A lone phenylalanine is the only aromatic residue in this binding site, where helices mix nonpolar side chains with asparagines and lead into a C-terminal loop. The target is the phage tail assembly chaperone protein (E, or 41 or 14) from Succinivibrionaceae, and its partner is an 88-residue minibinder. All structures and outcomes here are computed, and none is confirmed by experiment.

Target: MSYLEQIKSLKFKISKVTVDGVDFYLRELSGKARIDFENEKDLQLRVLKMMHASLCDADGNLTEKPEDFNAFMESVPNKVLNALVNAFSALNITSETSLKN

Starting binder: SEEEEAAELEEEEGMEPDNVLLMNKIRWYDLADEFLAKARKSDNLEQARAIWRKVQELLAQAQATDDTLEAIALVREVKRLLRRYIAQ

Predicted starting complex, target first:
């Protein structure tokens, strides 16, 4: 990972998800990444593509390329997709602390 | 709205339960974002906080259960609560 990418990853949250003993990691999306996905108007595809783009190694280095989305979706059991979408949502939604007094 | 919920239920008819659960998790993510945006601009944060606490309770129950149909029902209730607030 480049120096610039290392600096960016220091600001981004990383979430670990374990499914049947297999570890997956997700990184918080950048503002630019979220904007890039607005072109996808199908809600299901948009969220799944955003989740796929969030996949990273344990150090926060993004590991997936957009052109690999279809192959990824074909290779991953639905149980894993459910867990990853849940973690993706928790990682990227504003926490309840934003609503506290 | 009730029309949106009815359309979603019709679309989900015949799907495998795990796919239905996935769809409902995707849809609550979208609604939660809209809910929080509206709540931040509200003059009455107490109402929004009460709803958000209930949402978190239901989501915790949905995560805890091994019954996929129960999890679907819980996430559908989450979406219903969020939609009601967004619509007011």
């Amino acid at each position: 990972m480049s120096y610039l990418e290392q600096i960016k990853s220091l600001k981004f949250k990383i979430s670990k998800v374990t499914v049947d003993g297999v570890d997956f990691y997700l990184r918080e999306l950048s503002g630019k990444a979220r904007i890039d996905f607005e072109n996808e108007k199908d809600l299901q595809l948009r969220v799944l593509k955003m989740m796929h783009a969030s996949l990273c190694d344990a150090d926060g280095n993004l590991t997936e390329k957009p052109e690999d989305f279809n192959a990824f979706m074909e290779s991953v059991p639905n149980k894993v997709l459910n867990a990853l979408v849940n973690a993706f949502s928790a990682l990227n939604i504003t926490s309840e602390t934003s609503l506290k007094n | 709205s009730e029309e949106e919920e009815a359309a979603e239920l019709e679309e989900e008819e015949g799907m495998e339960p795990d796919n239905v659960l996935l769809m409902n998790k995707i849809r609550w993510y979208d609604l939660a974002d809209e809910f929080l945006a509206k709540a931040r601009k509200s003059d009455n944060l107490e109402q929004a906080r009460a709803i958000w606490r209930k949402v978190q309770e239901l989501l915790a129950q949905a995560q805890a259960t091994d019954d996929t149909l129960e999890a679907i029902a819980l996430v559908r209730e989450v979406k219903r609560l969020l939609r009601r607030y967004i619509a007011q």

Each trial mutates the baseline, the best design so far. Residues belong to the binder unless marked as the target's.

## Trial 1: L21Q

L21, on helix 2, only grazes target N82. Can a polar glutamine take its place?

Result: Predicted binding is reduced, and the start remains the baseline. The binder can no longer be placed reliably, which leucine's faint contact does not explain.

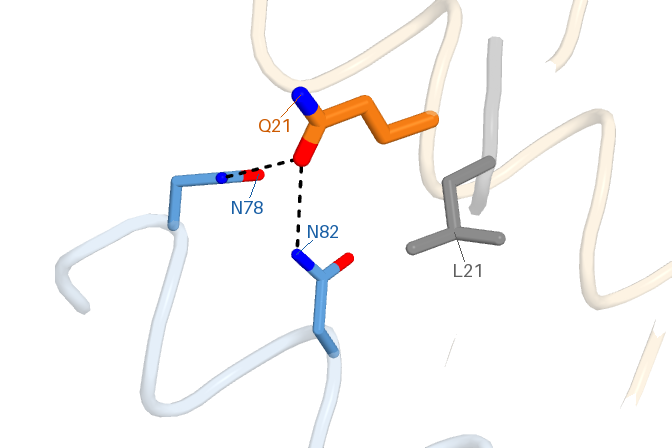
L21Q near target N78 and N82, with the old side chain gray, the new one orange and target residues blue. These views use one predicted model apiece and draw its polar contacts as dashes; the discussion ignores those that don't recur across predictions.

## Trial 2: K25N, D33Q, Q63E

On helix 2, K25 brushes target N82, V85, N86 and S89, and D33 brushes target R34. On helix 3, Q63 just reaches target N86. What comes of changing all three?

Result: Predicted affinity rises, making this the baseline. N25 hydrogen-bonds to target N82, which also gains contacts with L21 and the L22 backbone, while Q33 and E63 stay peripheral. Pairing two amides may help, but no mutation can be credited alone.

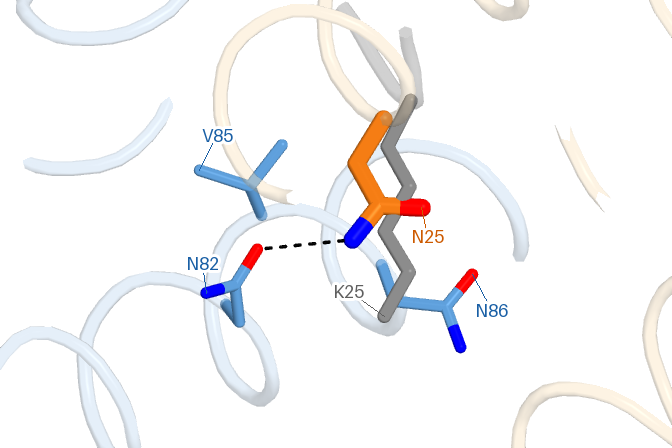
K25N beside target N82, V85 and N86.

## Trial 3: L22R, L36K, E63A

On helix 2, L22 nestles against target L81, N82 and V85, and L36 against target T97 and L99. E63 skims target N86. What if both leucines turn positive and the glutamate becomes alanine?

Result: Predicted affinity falls, so the baseline stands. R22 keeps leucine's partners and hydrogen-bonds to target N78 and N82, but N25 loses its bond to target N82. K36 meets the target loop only faintly, and A63 loses touch. Poorer nonpolar packing may outweigh the new bonds.

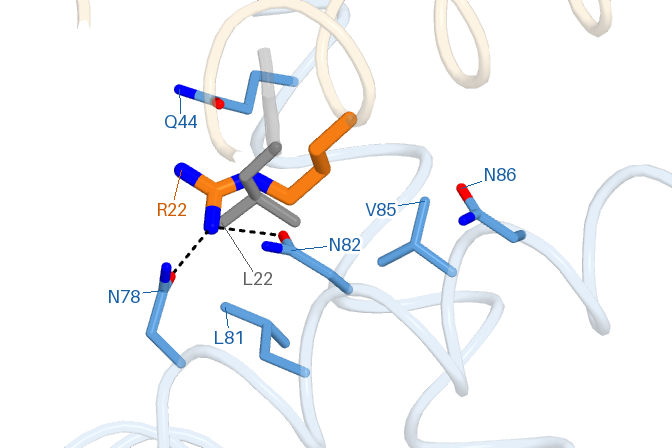
L22R among target N78, L81, N82 and V85.

## Trial 4: L22V

Can valine, also nonpolar, stand in for L22 against target L81, N82 and V85?

Result: Predicted binding is greatly reduced, and leucine stays. No dependable binding arrangement emerges. Shorter and branched near the backbone, valine probably cannot reach as far and suits a helix less well.

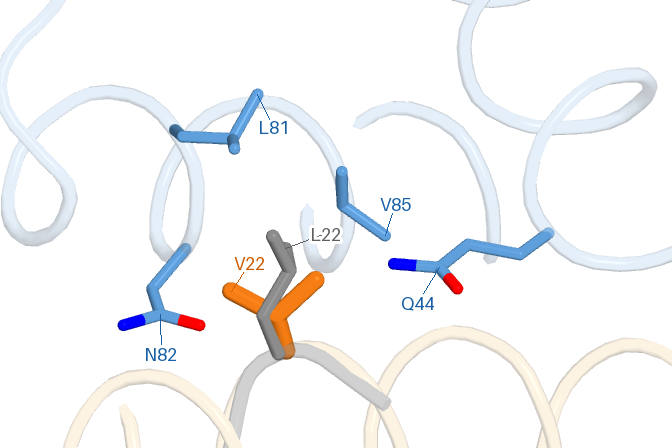
L22V facing target L81, N82 and V85.

## Trial 5: L59K

L59, on helix 3, has no lasting contact with the target. Does a lysine here matter?

Result: Predicted affinity rises sharply, and L59K joins the baseline. K59 hydrogen-bonds to target N86, and E63 settles against the same residue. Lysine's long arm apparently reaches a polar partner that leucine cannot use.

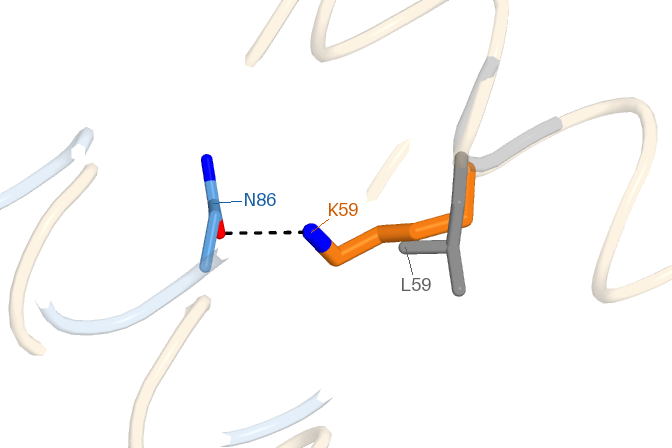
L59K with target N86.

## Trial 6: N25Q, Y29M, R49I

N25 hydrogen-bonds to target N82. Y29, on helix 2, lies against target V47, S89, I93 and that lone phenylalanine, F88. R49, on helix 3, touches target L99 and bonds to its backbone. How does replacing all three fare?

Result: Predicted binding is much reduced, and the baseline holds. M29 and I49 keep their packing partners, but the hydrogen bonds from positions 25 and 49 vanish. Those losses, the missing ring or both could be responsible.

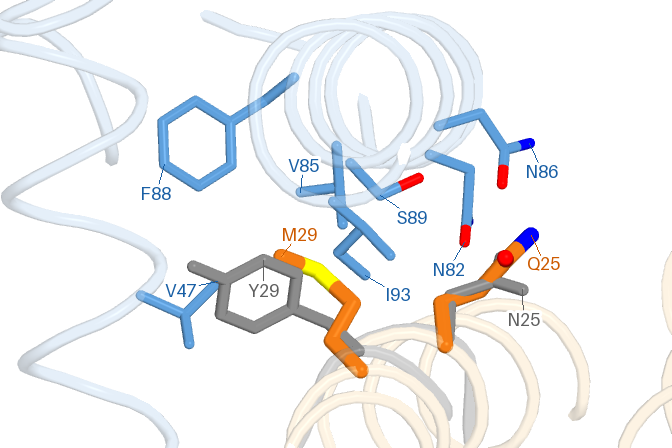
Y29M and N25Q near target V47, N82, F88 and I93.

## Trial 7: M23A, V78A

M23, on helix 2, rests against target Q44, while V78, on helix 4, has no regular target partner. What does trimming both to alanine do?

Result: Predicted binding is improved, and both mutations carry forward. A23 forms a backbone hydrogen bond with target Q44, perhaps because less bulk allows a closer approach. A78 stays off the interface, though it could contribute indirectly.

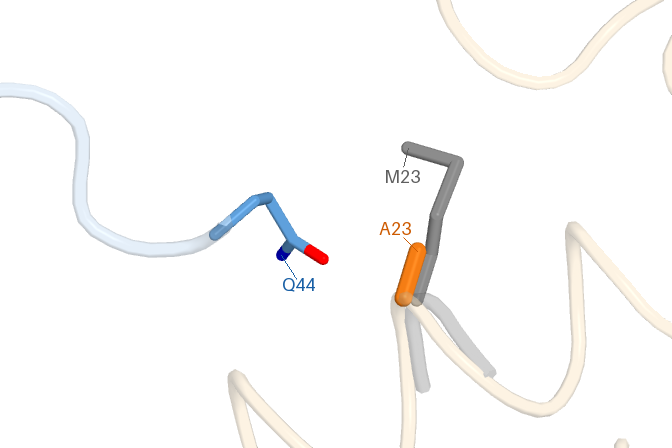
M23A next to target Q44.

## Trial 8: A23S, L45I, A48G

A23 has its backbone bond with target Q44, and L45 and A48, on helix 3, lightly touch target L99. Do three modest mutations add up?

Result: Predicted binding is essentially unchanged, and none is kept. S23 adds a hydrogen bond to target Q44, while I45 and G48 remain marginal. An exposed bond may gain little over bonding to water.

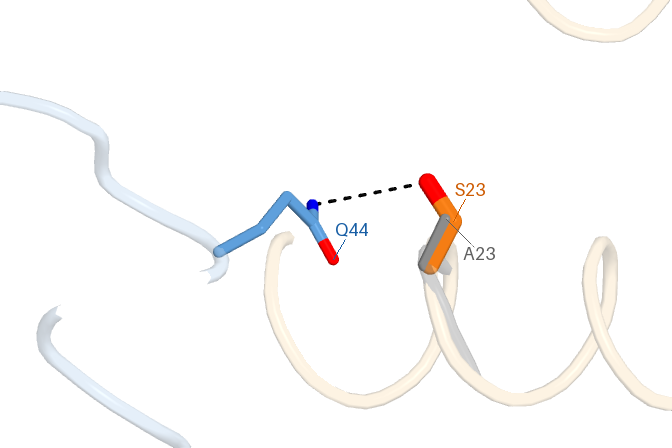
A23S beside target Q44.

## Trial 9: L22E

L22 still lies against target L81, N82 and V85. How does glutamate do there?

Result: Predicted affinity falls steeply, and the baseline is retained. The binder's position becomes uncertain. Burying a carboxylate beside nonpolar residues is probably costly, and glutamate lacks the longer stem that may let arginine pack here.

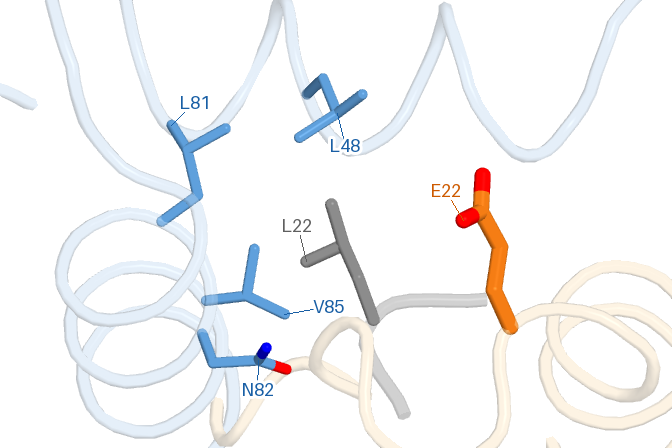
L22E overlaid on the earlier design's pose, with target L48, L81, N82 and V85.

## Trial 10: Q33M, N44D, Q47E

Q33 grazes target R34, N92 and I93. Neither N44, in a loop, nor Q47, on helix 3, steadily meets the target. What do a methionine and two acids bring?

Result: Predicted affinity hardly moves, so the baseline stays. M33 leans on target I93 and E96, and the acids find no partner. Extra packing at this edge seems to count for little.

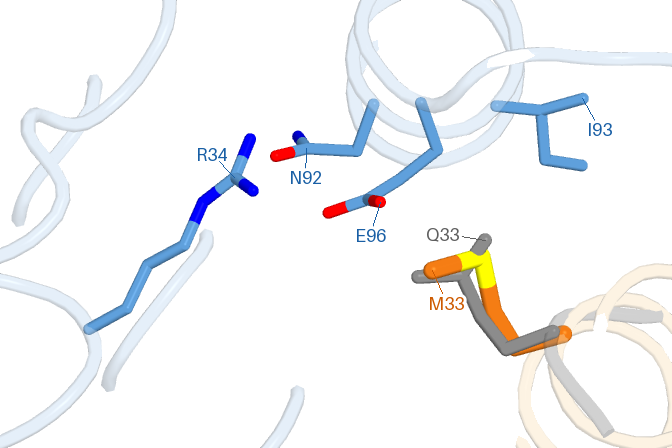
Q33M among target R34, N92, I93 and E96.

## Trial 11: L45I

L45 just reaches target L99. What does isoleucine do there on its own?

Result: Predicted binding is about the same, and L45 remains. I45 sits more firmly against target L99, but such similar side chains are probably interchangeable here.

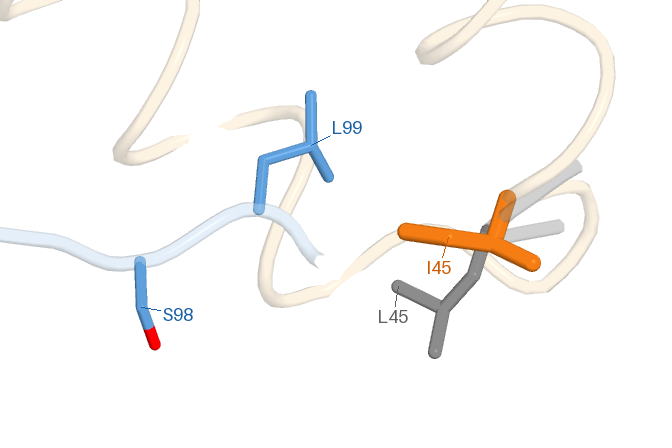
L45I near target S98 and L99.

## Trial 12: E63P

E63 rests against target N86. What happens with a proline at this point in helix 3?

Result: There is no clear change in predicted binding, and E63 is kept. P63 only skims target N86, suggesting that glutamate's contact is dispensable. Proline often strains helices, but no cost is evident here.

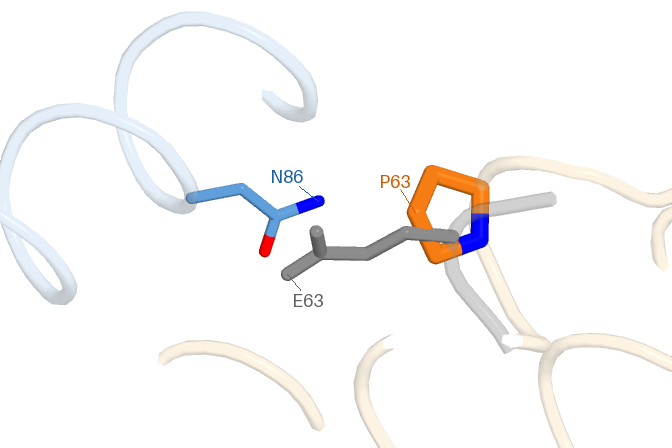
E63P with target N86.

## Trial 13: L22S, I26D, Y29L

Along helix 2, L22 meets target L81, N82 and V85; I26 meets target L43, Q44, V47, L48 and V85; and Y29 meets target V47, F88, S89 and I93. Can serine, aspartate and leucine serve instead?

Result: Predicted affinity falls far below the baseline, which stands. The complex is too uncertain to assign contacts, likely because a continuous nonpolar ridge is lost. The mutations' separate shares are unknown.

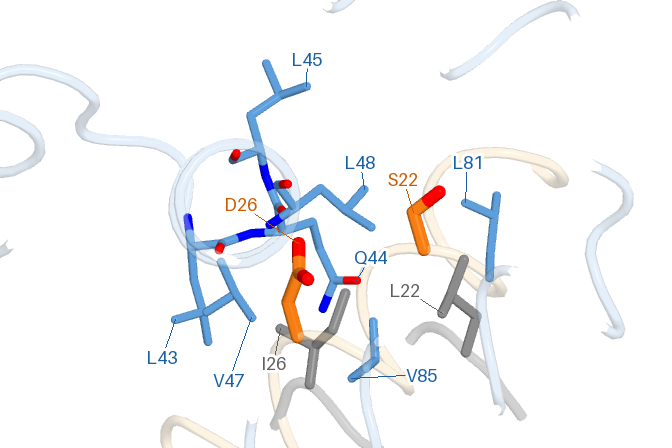
L22S and I26D overlaid on the earlier design's pose, near target L43, V47, L48, L81 and V85.

## Trial 14: Y29W

Y29 fits against target V47, F88, S89 and I93. Does a larger ring make a difference?

Result: Predicted binding is practically unchanged, so tyrosine stays. W29 keeps those partners and adds target R34 and N92. The site appears to accommodate either ring without rewarding extra area.

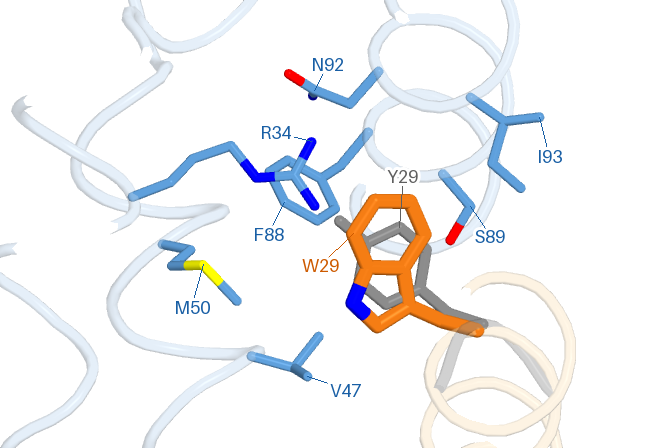
Y29W among target R34, V47, F88, N92 and I93.

## Trial 15: Q33N

Q33 lightly touches target R34, N92 and I93. What if its side chain is one carbon shorter?

Result: Predicted affinity stays about level, and Q33 remains. N33 brushes only target I93, consistent with a position that bears little load.

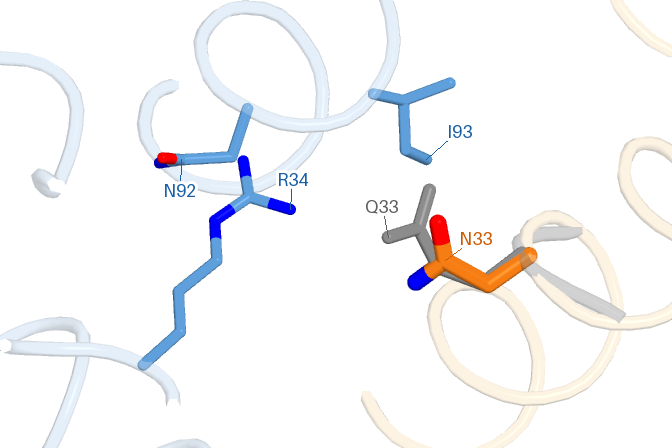
Q33N near target R34, N92 and I93.

## Trial 16: A23V, I26W, Y29S

A23 bonds to target Q44, I26 covers the patch around target V47 and V85, and Y29 adjoins target F88. Can bulk shift from position 29 to the other two?

Result: Predicted binding is severely reduced, and the mutations are dropped. No trustworthy placement is found. Tryptophan may crowd the target helices while serine leaves a gap, though neither effect is separated from valine's.

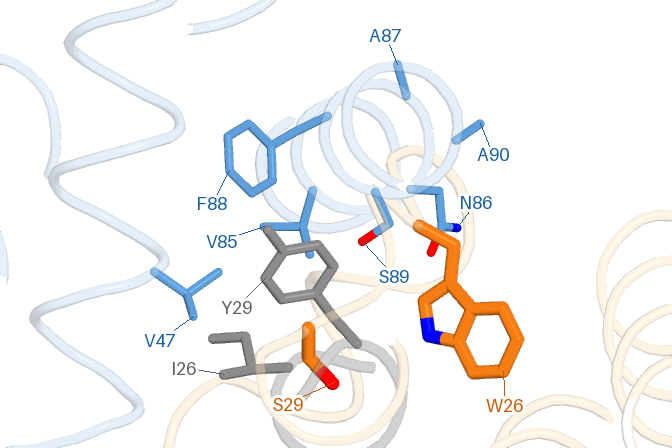
I26W and Y29S overlaid on the earlier design's pose, with target V47, V85, F88 and S89.

## Trial 17: L21S, L22N, Y29N

L21 touches target N82, L22 spans target L81, N82 and V85, and Y29 sits by target V47 and F88. Do small polar residues suit this asparagine-rich site?

Result: A large fall in predicted affinity leaves the baseline in place. The binder has no well-defined position, presumably because these side chains cannot cover the nonpolar surface beside the target's asparagines.

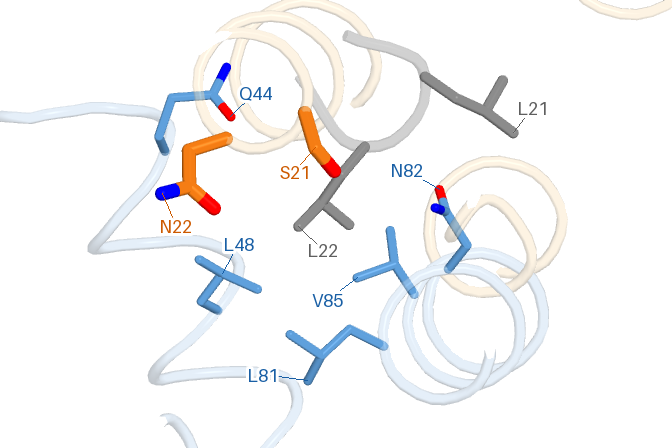
L22N and L21S overlaid on the earlier design's pose, near target L81, N82 and V85.

## The best design

The trial 7 design ranks best, with predicted binding far above the start. It carries M23A, K25N, D33Q, L59K, Q63E and V78A.

Final binder: SEEEEAAELEEEEGMEPDNVLLANNIRWYDLAQEFLAKARKSDNLEQARAIWRKVQELKAQAEATDDTLEAIALVREAKRLLRRYIAQ

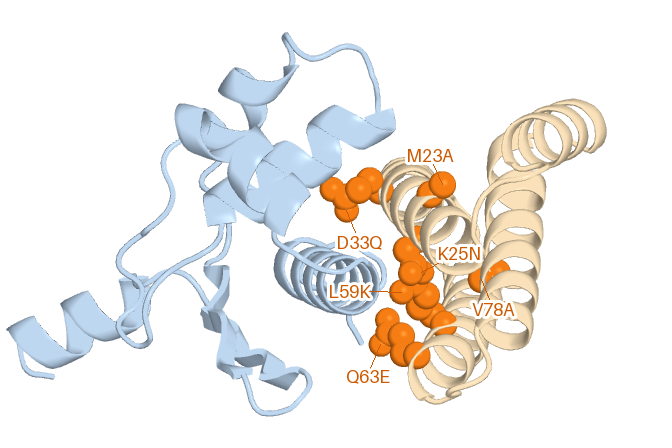
The final complex, with the target pale blue, the binder pale orange and side chains that differ from the start as orange spheres.

## What the target wants

The predictions favor a nonpolar ridge on helix 2: leucine at 22 against target L81 and V85, isoleucine at 26 against target L43, V47 and L48, and tyrosine or tryptophan at 29 beside target F88. The case for L22 is the most direct, since losses at 26 and 29 come only from combined mutations.

Around this ridge, they favor lysine at 59, bonding to target N86. With less certainty, they also favor asparagine at 25 for target N82 and a small residue at 23 beside target Q44. W28, L36 and W52 provide nonpolar cover for target I93 and L99.

Added contacts at 33 and 45 bring no clear predicted gain. The changes to avoid are shortening or charging L22, making L21 polar, and trading the ridge for small polar side chains.